# Tuning a minibinder against an adenine-specific DNA methyltransferase

The target was a site-specific DNA methyltransferase, an enzyme that methylates adenine, and the sequence used may represent just one domain of it.

Target sequence: MLDFVGARLSATPEESDVVHDLLAHLAGRMIEMNKEKNAEIKGFLRWLEGEIGAPVEELANKTALKEYYAHDFEAFAGALVKNKKKLKEGYDPTRREPKEKLQQEFGDSMKKLTPLLNSIKATDGLIDAIVYRLYGLTEEEIKIVEESISGEKNAEGSKNEND

The site was mostly helical. It combined a stretch from about E14 to N34 with another from about I120 to E152, mixing hydrophobic side chains such as L23, V131 and Y135 with acidic ones such as D124 and D128. A 63-residue minibinder faced it with its first and third helices and a short N-terminal loop.

Starting binder: QFSANEVYALSRFPKKMRVYVGDDLSDPDVRATLAAEREFLETGSYESFQRARETFHRILRSR

Predicted starting complex, target first:
């Protein structure tokens, strides 16, 4: 990264083969990491639907359940408890045995997702840094861009499909 | 021409900047930026990226 920044001070961004190769590589990494993330989420939710006997799409607070990785286990479990009447007969997520199973599976999924989400976030930041330099932005202009992004926090929840 | 992976990475920037650029089509720099970005997303061409960059810089300097 430091060598990349130095090279941008001495060359136009669109003419540096190293910058183009790095950007293409990071984009490929991003695509693959998002594929991995989505596969784990799909696998967890498919398991959950079998465990609770109901499709997540039919539940209240389905966004919180689909985005379980953005919450701790107690918030996830609480969202599930609010749907008790929609779950299969005899299933009670407040009982010890089902709750321990939920917690185990949630934890196992988070063990895979946490490092992946951290890598996605770091890679996203590197892509932004390169893209800002390819646009030829000064540090002041980068601040303007990033302040505009912060003002759009309500749109952030839909980024999971792309990242 | 940019590669498909490069277009993917660069296309994230127009979305981020849409809030700042706005949609005031009476501003010729806004029209030019949006048109160049659309062409860039469709073609991956170096020339359309350069036009989007140039017109975006004019917007930055004017605000």
């Amino acid at each position: 990264m430091l060598d990349f920044v130095g090279a941008r001070l001495s060359a136009t961004p669109e003419e540096s083969d190293v910058v183009h190769d790095l950007l293409a590589h990071l984009a490929g990494r991003m695509i693959e990491m998002n594929k991995e993330k989505n596969a784990e989420i799909k696998g967890f939710l498919r398991w959950l639907e079998g465990e609770i006997g109901a499709p997540v799409e039919e539940l209240a607070n389905k966004t919180a359940l689909k985005e379980y990785y953005a919450h701790d286990f107690e918030a996830f479990a609480g969202a599930l408890v609010k749907n008790k009447k929609k779950l299969k007969e005899g299933y009670d997520p407040t009982r010890r045995e089902p709750k321990e199973k939920l917690q185990q599976e949630f934890g196992d999924s988070m063990k895979k997702l946490t490092p992946l989400l951290n890598s996605i976030k770091a890679t996203d930041g590197l892509i932004d840094a390169i893209v800002y330099r390819l646009y030829g932005l000064t540090e002041e202009e980068i601040k303007i861009v990033e302040e505009s992004i912060s003002g759009e926090k309500n749109a952030e929840g839909s980024k999971n499909e792309n990242d | 021409q940019f590669s498909a992976n490069e277009v993917y990475a660069l296309s994230r920037f127009p979305k981020k900047m849409r809030v700042y650029v706005g949609d005031d089509l009476s501003d010729p720099d806004v029209r030019a930026t949006l048109a160049a970005e659309r062409e860039f997303l469709e073609t991956g061409s170096y020339e359309s990226f350069q036009r989007a960059r140039e017109t975006f810089h004019r917007i930055l300097r004017s605000r």

All structures and binding effects described here were computed, and none was measured. Each mutant was made from the best design so far, called the incumbent, and compared with it. Mutations always refer to binder residues.

## L10S

Relative to the starting design, L10S was predicted to bind worse. In the binder's first helix, L10 had rested against the target's L23, V131 and L134. With serine there, no reliable pose emerged. A small polar side chain was probably a poor replacement among these hydrophobic neighbours, and leucine stayed.

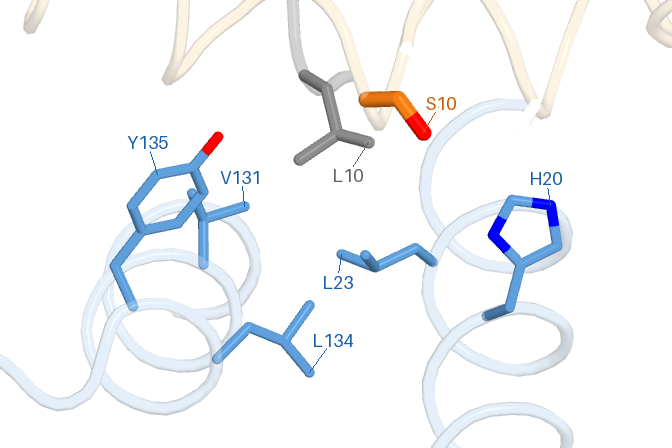
L10S near target H20, L23, V131, L134 and Y135, with the old side chain gray, the new one orange and target residues blue. In every panel, a dashed line is a polar contact in that particular model; the text counts only contacts that most of the models share.

## N5L

Given N5L, the binder was expected to bind the target better. N5, early in the first helix, had lain against target A24 and A27 and hydrogen-bonded to the A24 backbone. Leucine gave up that bond but kept both contacts, and a nonpolar side chain plausibly suited the two alanines better. Elsewhere, binder F2 reached target E14 and binder Y46 gained a hydrogen bond to target H20, while contacts with target L137 were lost. This mutant became the incumbent.

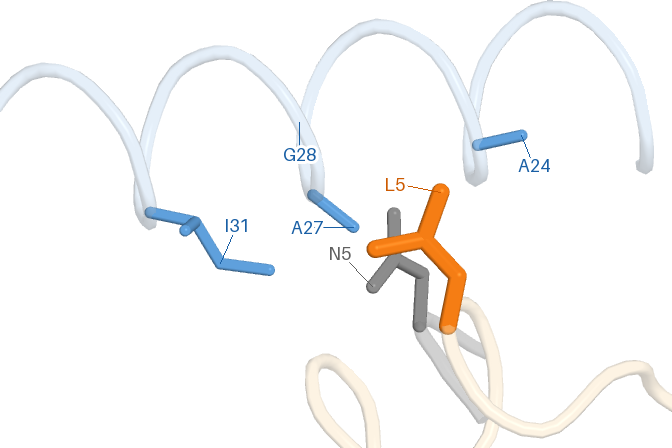
N5L beside target A24, A27, G28 and I31.

## F2M

For F2M, the model expected binding to fall sharply. F2, in the N-terminal loop, had leaned on target E14 and H20, and the methionine mutant could not be placed with confidence. Methionine is hydrophobic too, so what went missing may have been the flat, rigid ring against the histidine. The mutation was dropped.

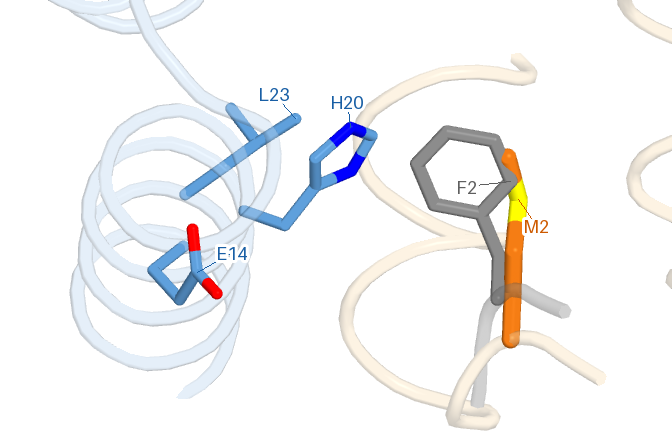
F2M with target E14, H20 and L23.

## M17K

Predicted affinity after M17K stood far below that of the incumbent. M17, in the first helix, had touched target Y135, and lysine left the complex without a dependable pose. The two side chains are similar in length, which suggested that the trouble was a charge in a spot needing nonpolar contact. Methionine was retained.

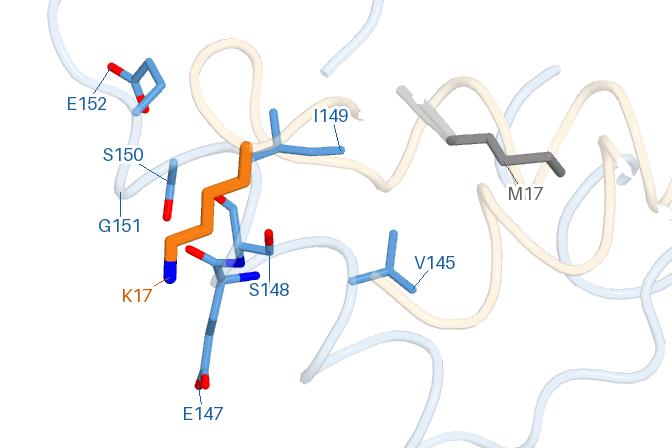
M17K laid onto the earlier design's pose, near target V145, S148, I149 and E152.

## F49Q

Compared with the incumbent, F49Q was predicted to bind much worse. From the third helix, F49 had covered target E14, L134 and Y135, linking the two stretches of the site. The glutamine mutant had no convincing binding mode, probably because a polar amide could not replace the ring's broad hydrophobic face. F49 stayed.

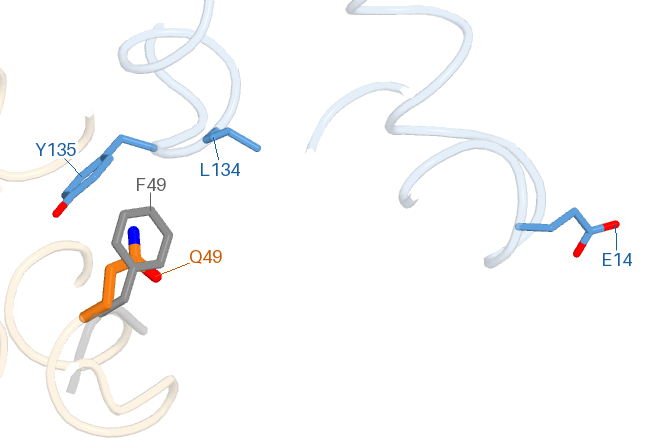
F49Q with target E14, L134 and Y135.

## F13Y

With F13Y, the binder was expected to hold the target less well. F13, in the first helix, sat against target V131, Y132 and Y135, and tyrosine touched the same residues, so the contacts did not explain the loss. The added hydroxyl may have been crowded, or shielded from water without a partner. The incumbent was unchanged.

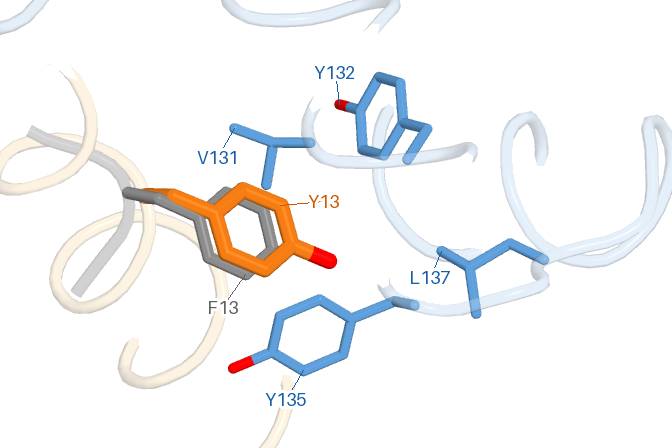
F13Y among target V131, Y132, Y135 and L137.

## Y46F

For Y46F, the model anticipated weaker binding. Y46, in the third helix, had lain against target E14, E15 and H20, with hydrogen bonds to H20 and the E14 backbone. Phenylalanine kept the packing but made neither bond, and binder Q50 lost touch with E14. The hydroxyl appeared to be useful in this arrangement, and tyrosine was kept.

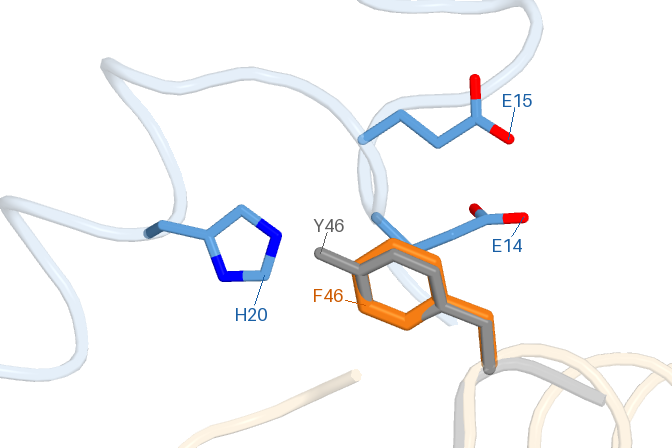
Y46F beside target E14, E15 and H20.

## L10A

Computed affinity after L10A lay well below the incumbent's. Leucine had reached target L23 and V131, whereas alanine only grazed V131. Binder F2 and Y46 also lost their hold on target E14. Together with the serine mutant, this suggested that position 10 needed hydrophobic bulk, since a small side chain fell short whether polar or not. L10 remained.

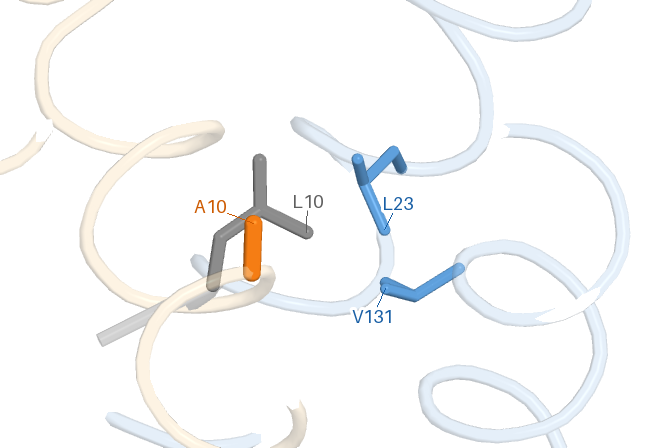
L10A with target L23 and V131.

## E6M

Relative to the incumbent, E6M was predicted to bind far worse. E6, in the first helix, had hydrogen-bonded to target H20 while lying along H20, L23 and A24. No trustworthy pose was found with methionine. It could in principle supply similar packing, so the missing carboxylate was the likelier cause. The mutation was discarded.

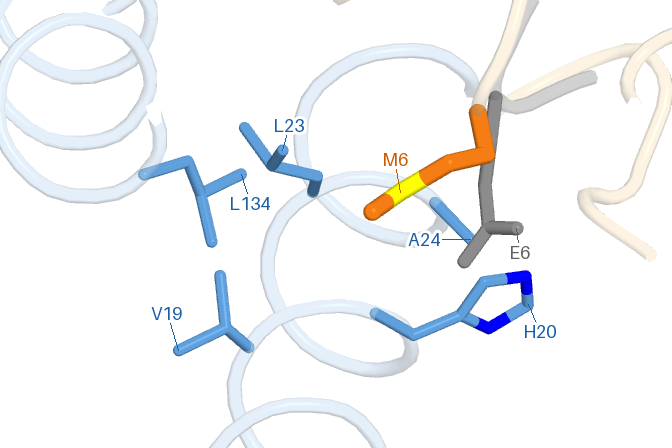
E6M near target V19, H20, L23, A24 and L134.

## P14F

Given P14F, the binder was expected to bind the target much better. P14, in the first helix, had made no lasting target contact, and phenylalanine only brushed target Y135, too little to explain the gain directly.

Its neighbours changed more: binder R12 reached target M30, F13 reached D128, and M17 reached I149. Meanwhile, binder L10 left target L23, Y20 left I144, and Y46 lost its hydrogen bond to the E14 backbone. Proline lacks a backbone amide hydrogen and tends to distort helices, so removing it may have let the helix settle more favourably, though the ring's own share was not tested separately. The new incumbent was N5L+P14F.

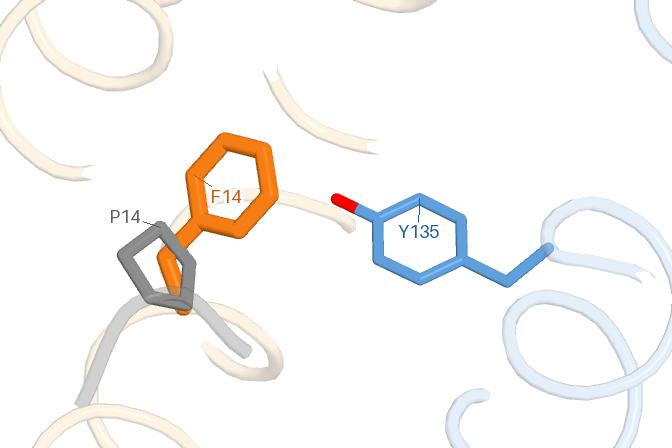
P14F next to target Y135.

## F13L

For F13L, the model expected binding to decline. Leucine kept the contacts F13 had with target D128, V131 and Y132 but did not reach Y135. Binder F14 and M17 moved onto Y135, while M17 and Y20 lost target I149. With both tyrosine and leucine disfavoured, this patch seemed to suit the particular size and nonpolar ring of phenylalanine, which stayed.

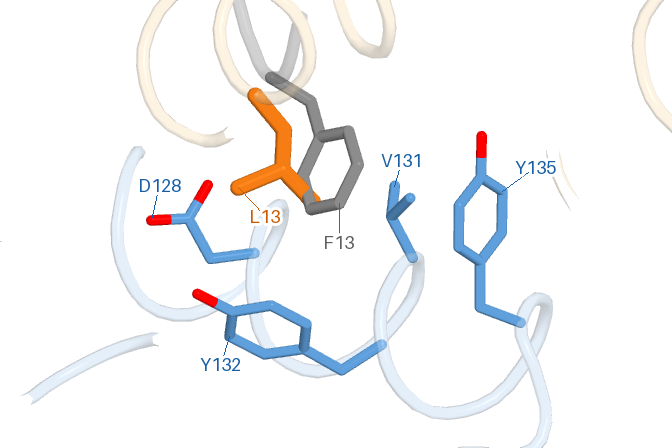
F13L among target D128, V131, Y132 and Y135.

## Y46F on the N5L+P14F background

Predicted affinity after Y46F this time stood about level with the incumbent's. Tyrosine had touched target E14, E15 and H20 and hydrogen-bonded to H20, while phenylalanine made no persistent contact. Binder F49 and Q50 also let go of E14. The bond to the E14 backbone had already disappeared with P14F, which may be why the hydroxyl now mattered less. A mutation's effect can depend on its background. With nothing gained, Y46 was kept.

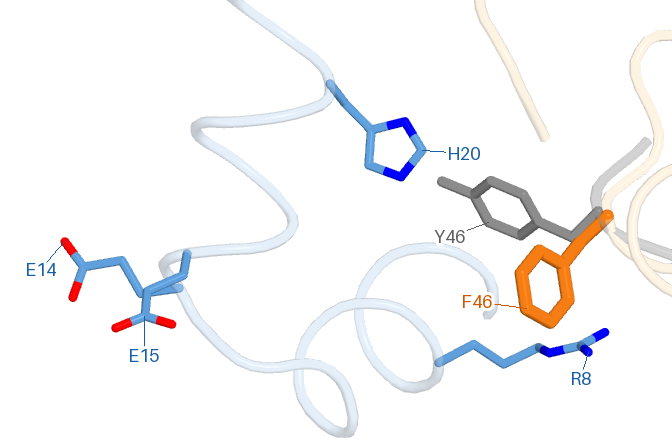
Y46F near target R8, E14, E15 and H20.

## R53K

Relative to the incumbent, R53K was predicted to bind about the same. R53, in the third helix, had formed a salt bridge with target E14, hydrogen-bonded to the L134 backbone and rested on Y135. Lysine preserved the last two but not the salt bridge, and binder Y46 lost contacts with E14, E15 and H20. Those lost interactions apparently contributed little here. Arginine remained.

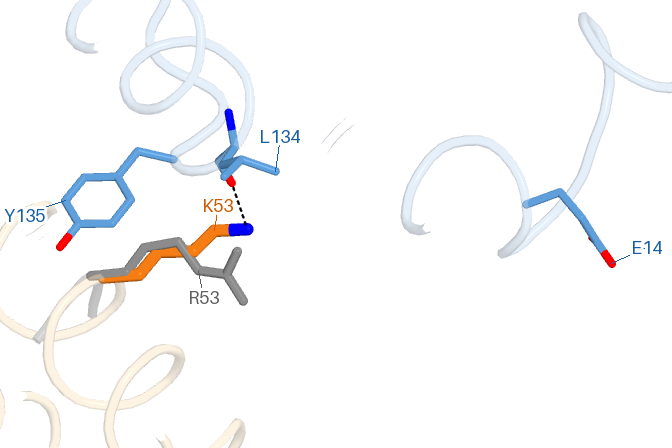
R53K with target E14, L134 and Y135.

## Y20M

With Y20M, the binder was expected to bind less tightly. Y20, in the first helix, had spread over target V145, S148 and I149. Methionine kept the first two but missed I149, which binder V19 also lost. A slender chain probably covered this helical surface less fully than a ring, and the mutation was not carried forward.

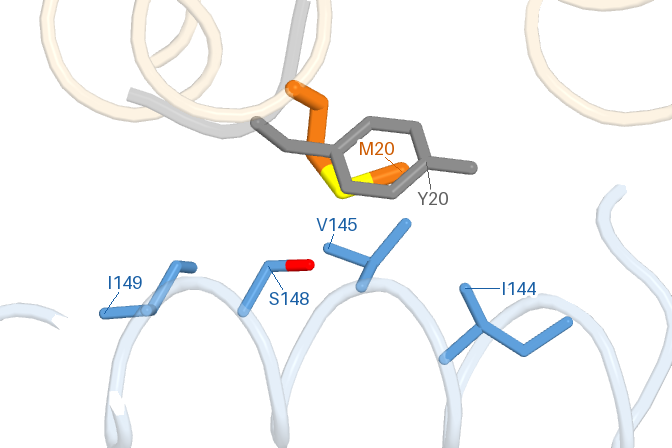
Y20M against target I144, V145, S148 and I149.

## F56V

For F56V, the model forecast a drop in binding. F56, in the third helix, had spanned target Y135, L137 and V145, but valine touched only Y135. Contacts along the binder's first helix were reshuffled, with both gains and losses. Valine was probably too short for this hydrophobic patch, and its branched shape is also less favourable in helices. F56 stayed.

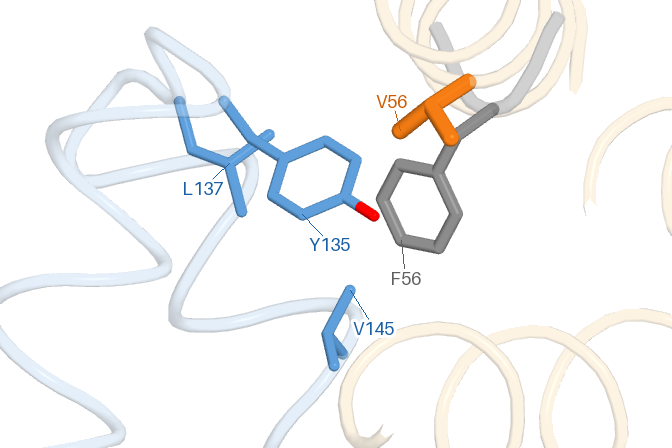
F56V with target Y135, L137 and V145.

## E6K

Modelled affinity after E6K fell far short of the incumbent's. Lysine reversed the charge of the glutamate that had hydrogen-bonded to target H20 and lain along L23 and A24, and the pose became uncertain. Since neutral methionine had also fared badly, the simplest inference was that H20 needed the carboxylate as its partner. E6 was retained.

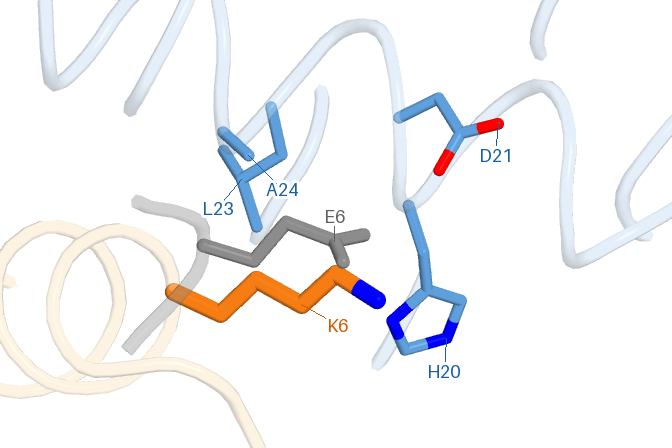
E6K near target H20, D21, L23 and A24.

## R12N

Compared with the incumbent, R12N was predicted to bind about equally well. R12, in the first helix, had touched target M30 and formed a salt bridge with D124. The shorter, neutral asparagine held no stable contact. Binder K16 picked up a salt bridge with D124, perhaps compensating, although it and Y20 lost target I149. The incumbent stood.

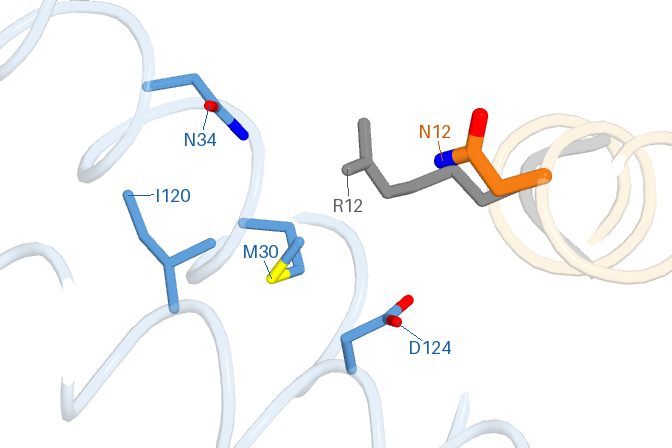
R12N near target M30, N34, I120 and D124.

## F2Y

Given F2Y, the binder was expected to bind the target more weakly. Tyrosine kept the contact F2 had with target H20, added packing on E14 and hydrogen-bonded to the E14 backbone. Binder K16 also gained contacts with target D124 and D128. These additions did not explain the decline, though a new hydrogen bond need not repay the cost of removing water from its partners. Phenylalanine stayed.

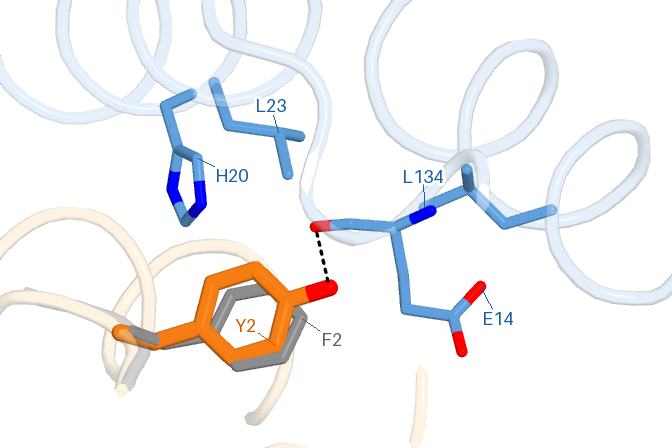
F2Y with target E14, H20, L23 and L134.

## The resulting design

The best design overall was N5L+P14F. It was predicted to bind far better than the starting design, with a confidently modelled interface.

Final binder: QFSALEVYALSRFFKKMRVYVGDDLSDPDVRATLAAEREFLETGSYESFQRARETFHRILRSR

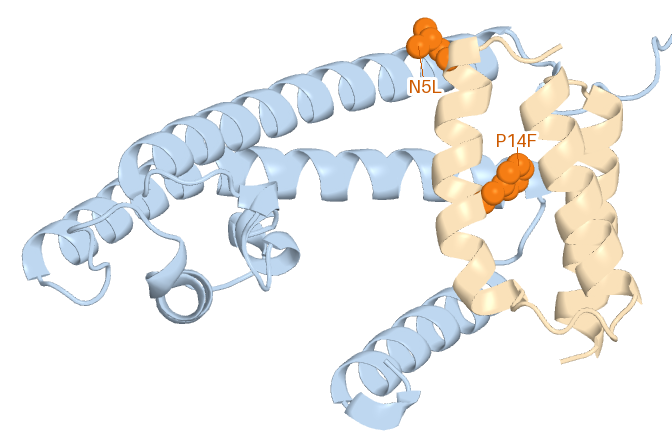
The whole final complex, with the target pale blue, the binder pale orange and the N5L and P14F side chains as orange spheres.

## What this target wants from a binder

The predictions favoured broad hydrophobic coverage of the target surface from V131 to I149. On the binder, that meant leucine at 10, phenylalanine at 13, 49 and 56, methionine at 17 and tyrosine at 20. Smaller or more polar replacements at these positions all lowered predicted binding. Phenylalanine in place of proline at 14 gave the largest predicted gain, possibly through the shape of the helix.

On the other stretch of the site, the predictions favoured binder E6 hydrogen-bonded to target H20, phenylalanine at 2 against the same histidine, and leucine at 5 over target A24 and A27. Binder positions 12 and 53 tolerated asparagine and lysine respectively, and the hydroxyl of Y46 became dispensable once P14F was present.

The changes to avoid, according to the predictions, were removing the carboxylate at 6, shrinking 10 or 56, putting lysine at 17 or glutamine at 49, and trading the rings at 2, 13 or 20 for aliphatic chains. Even adding a hydroxyl to F2 or F13 was disfavoured.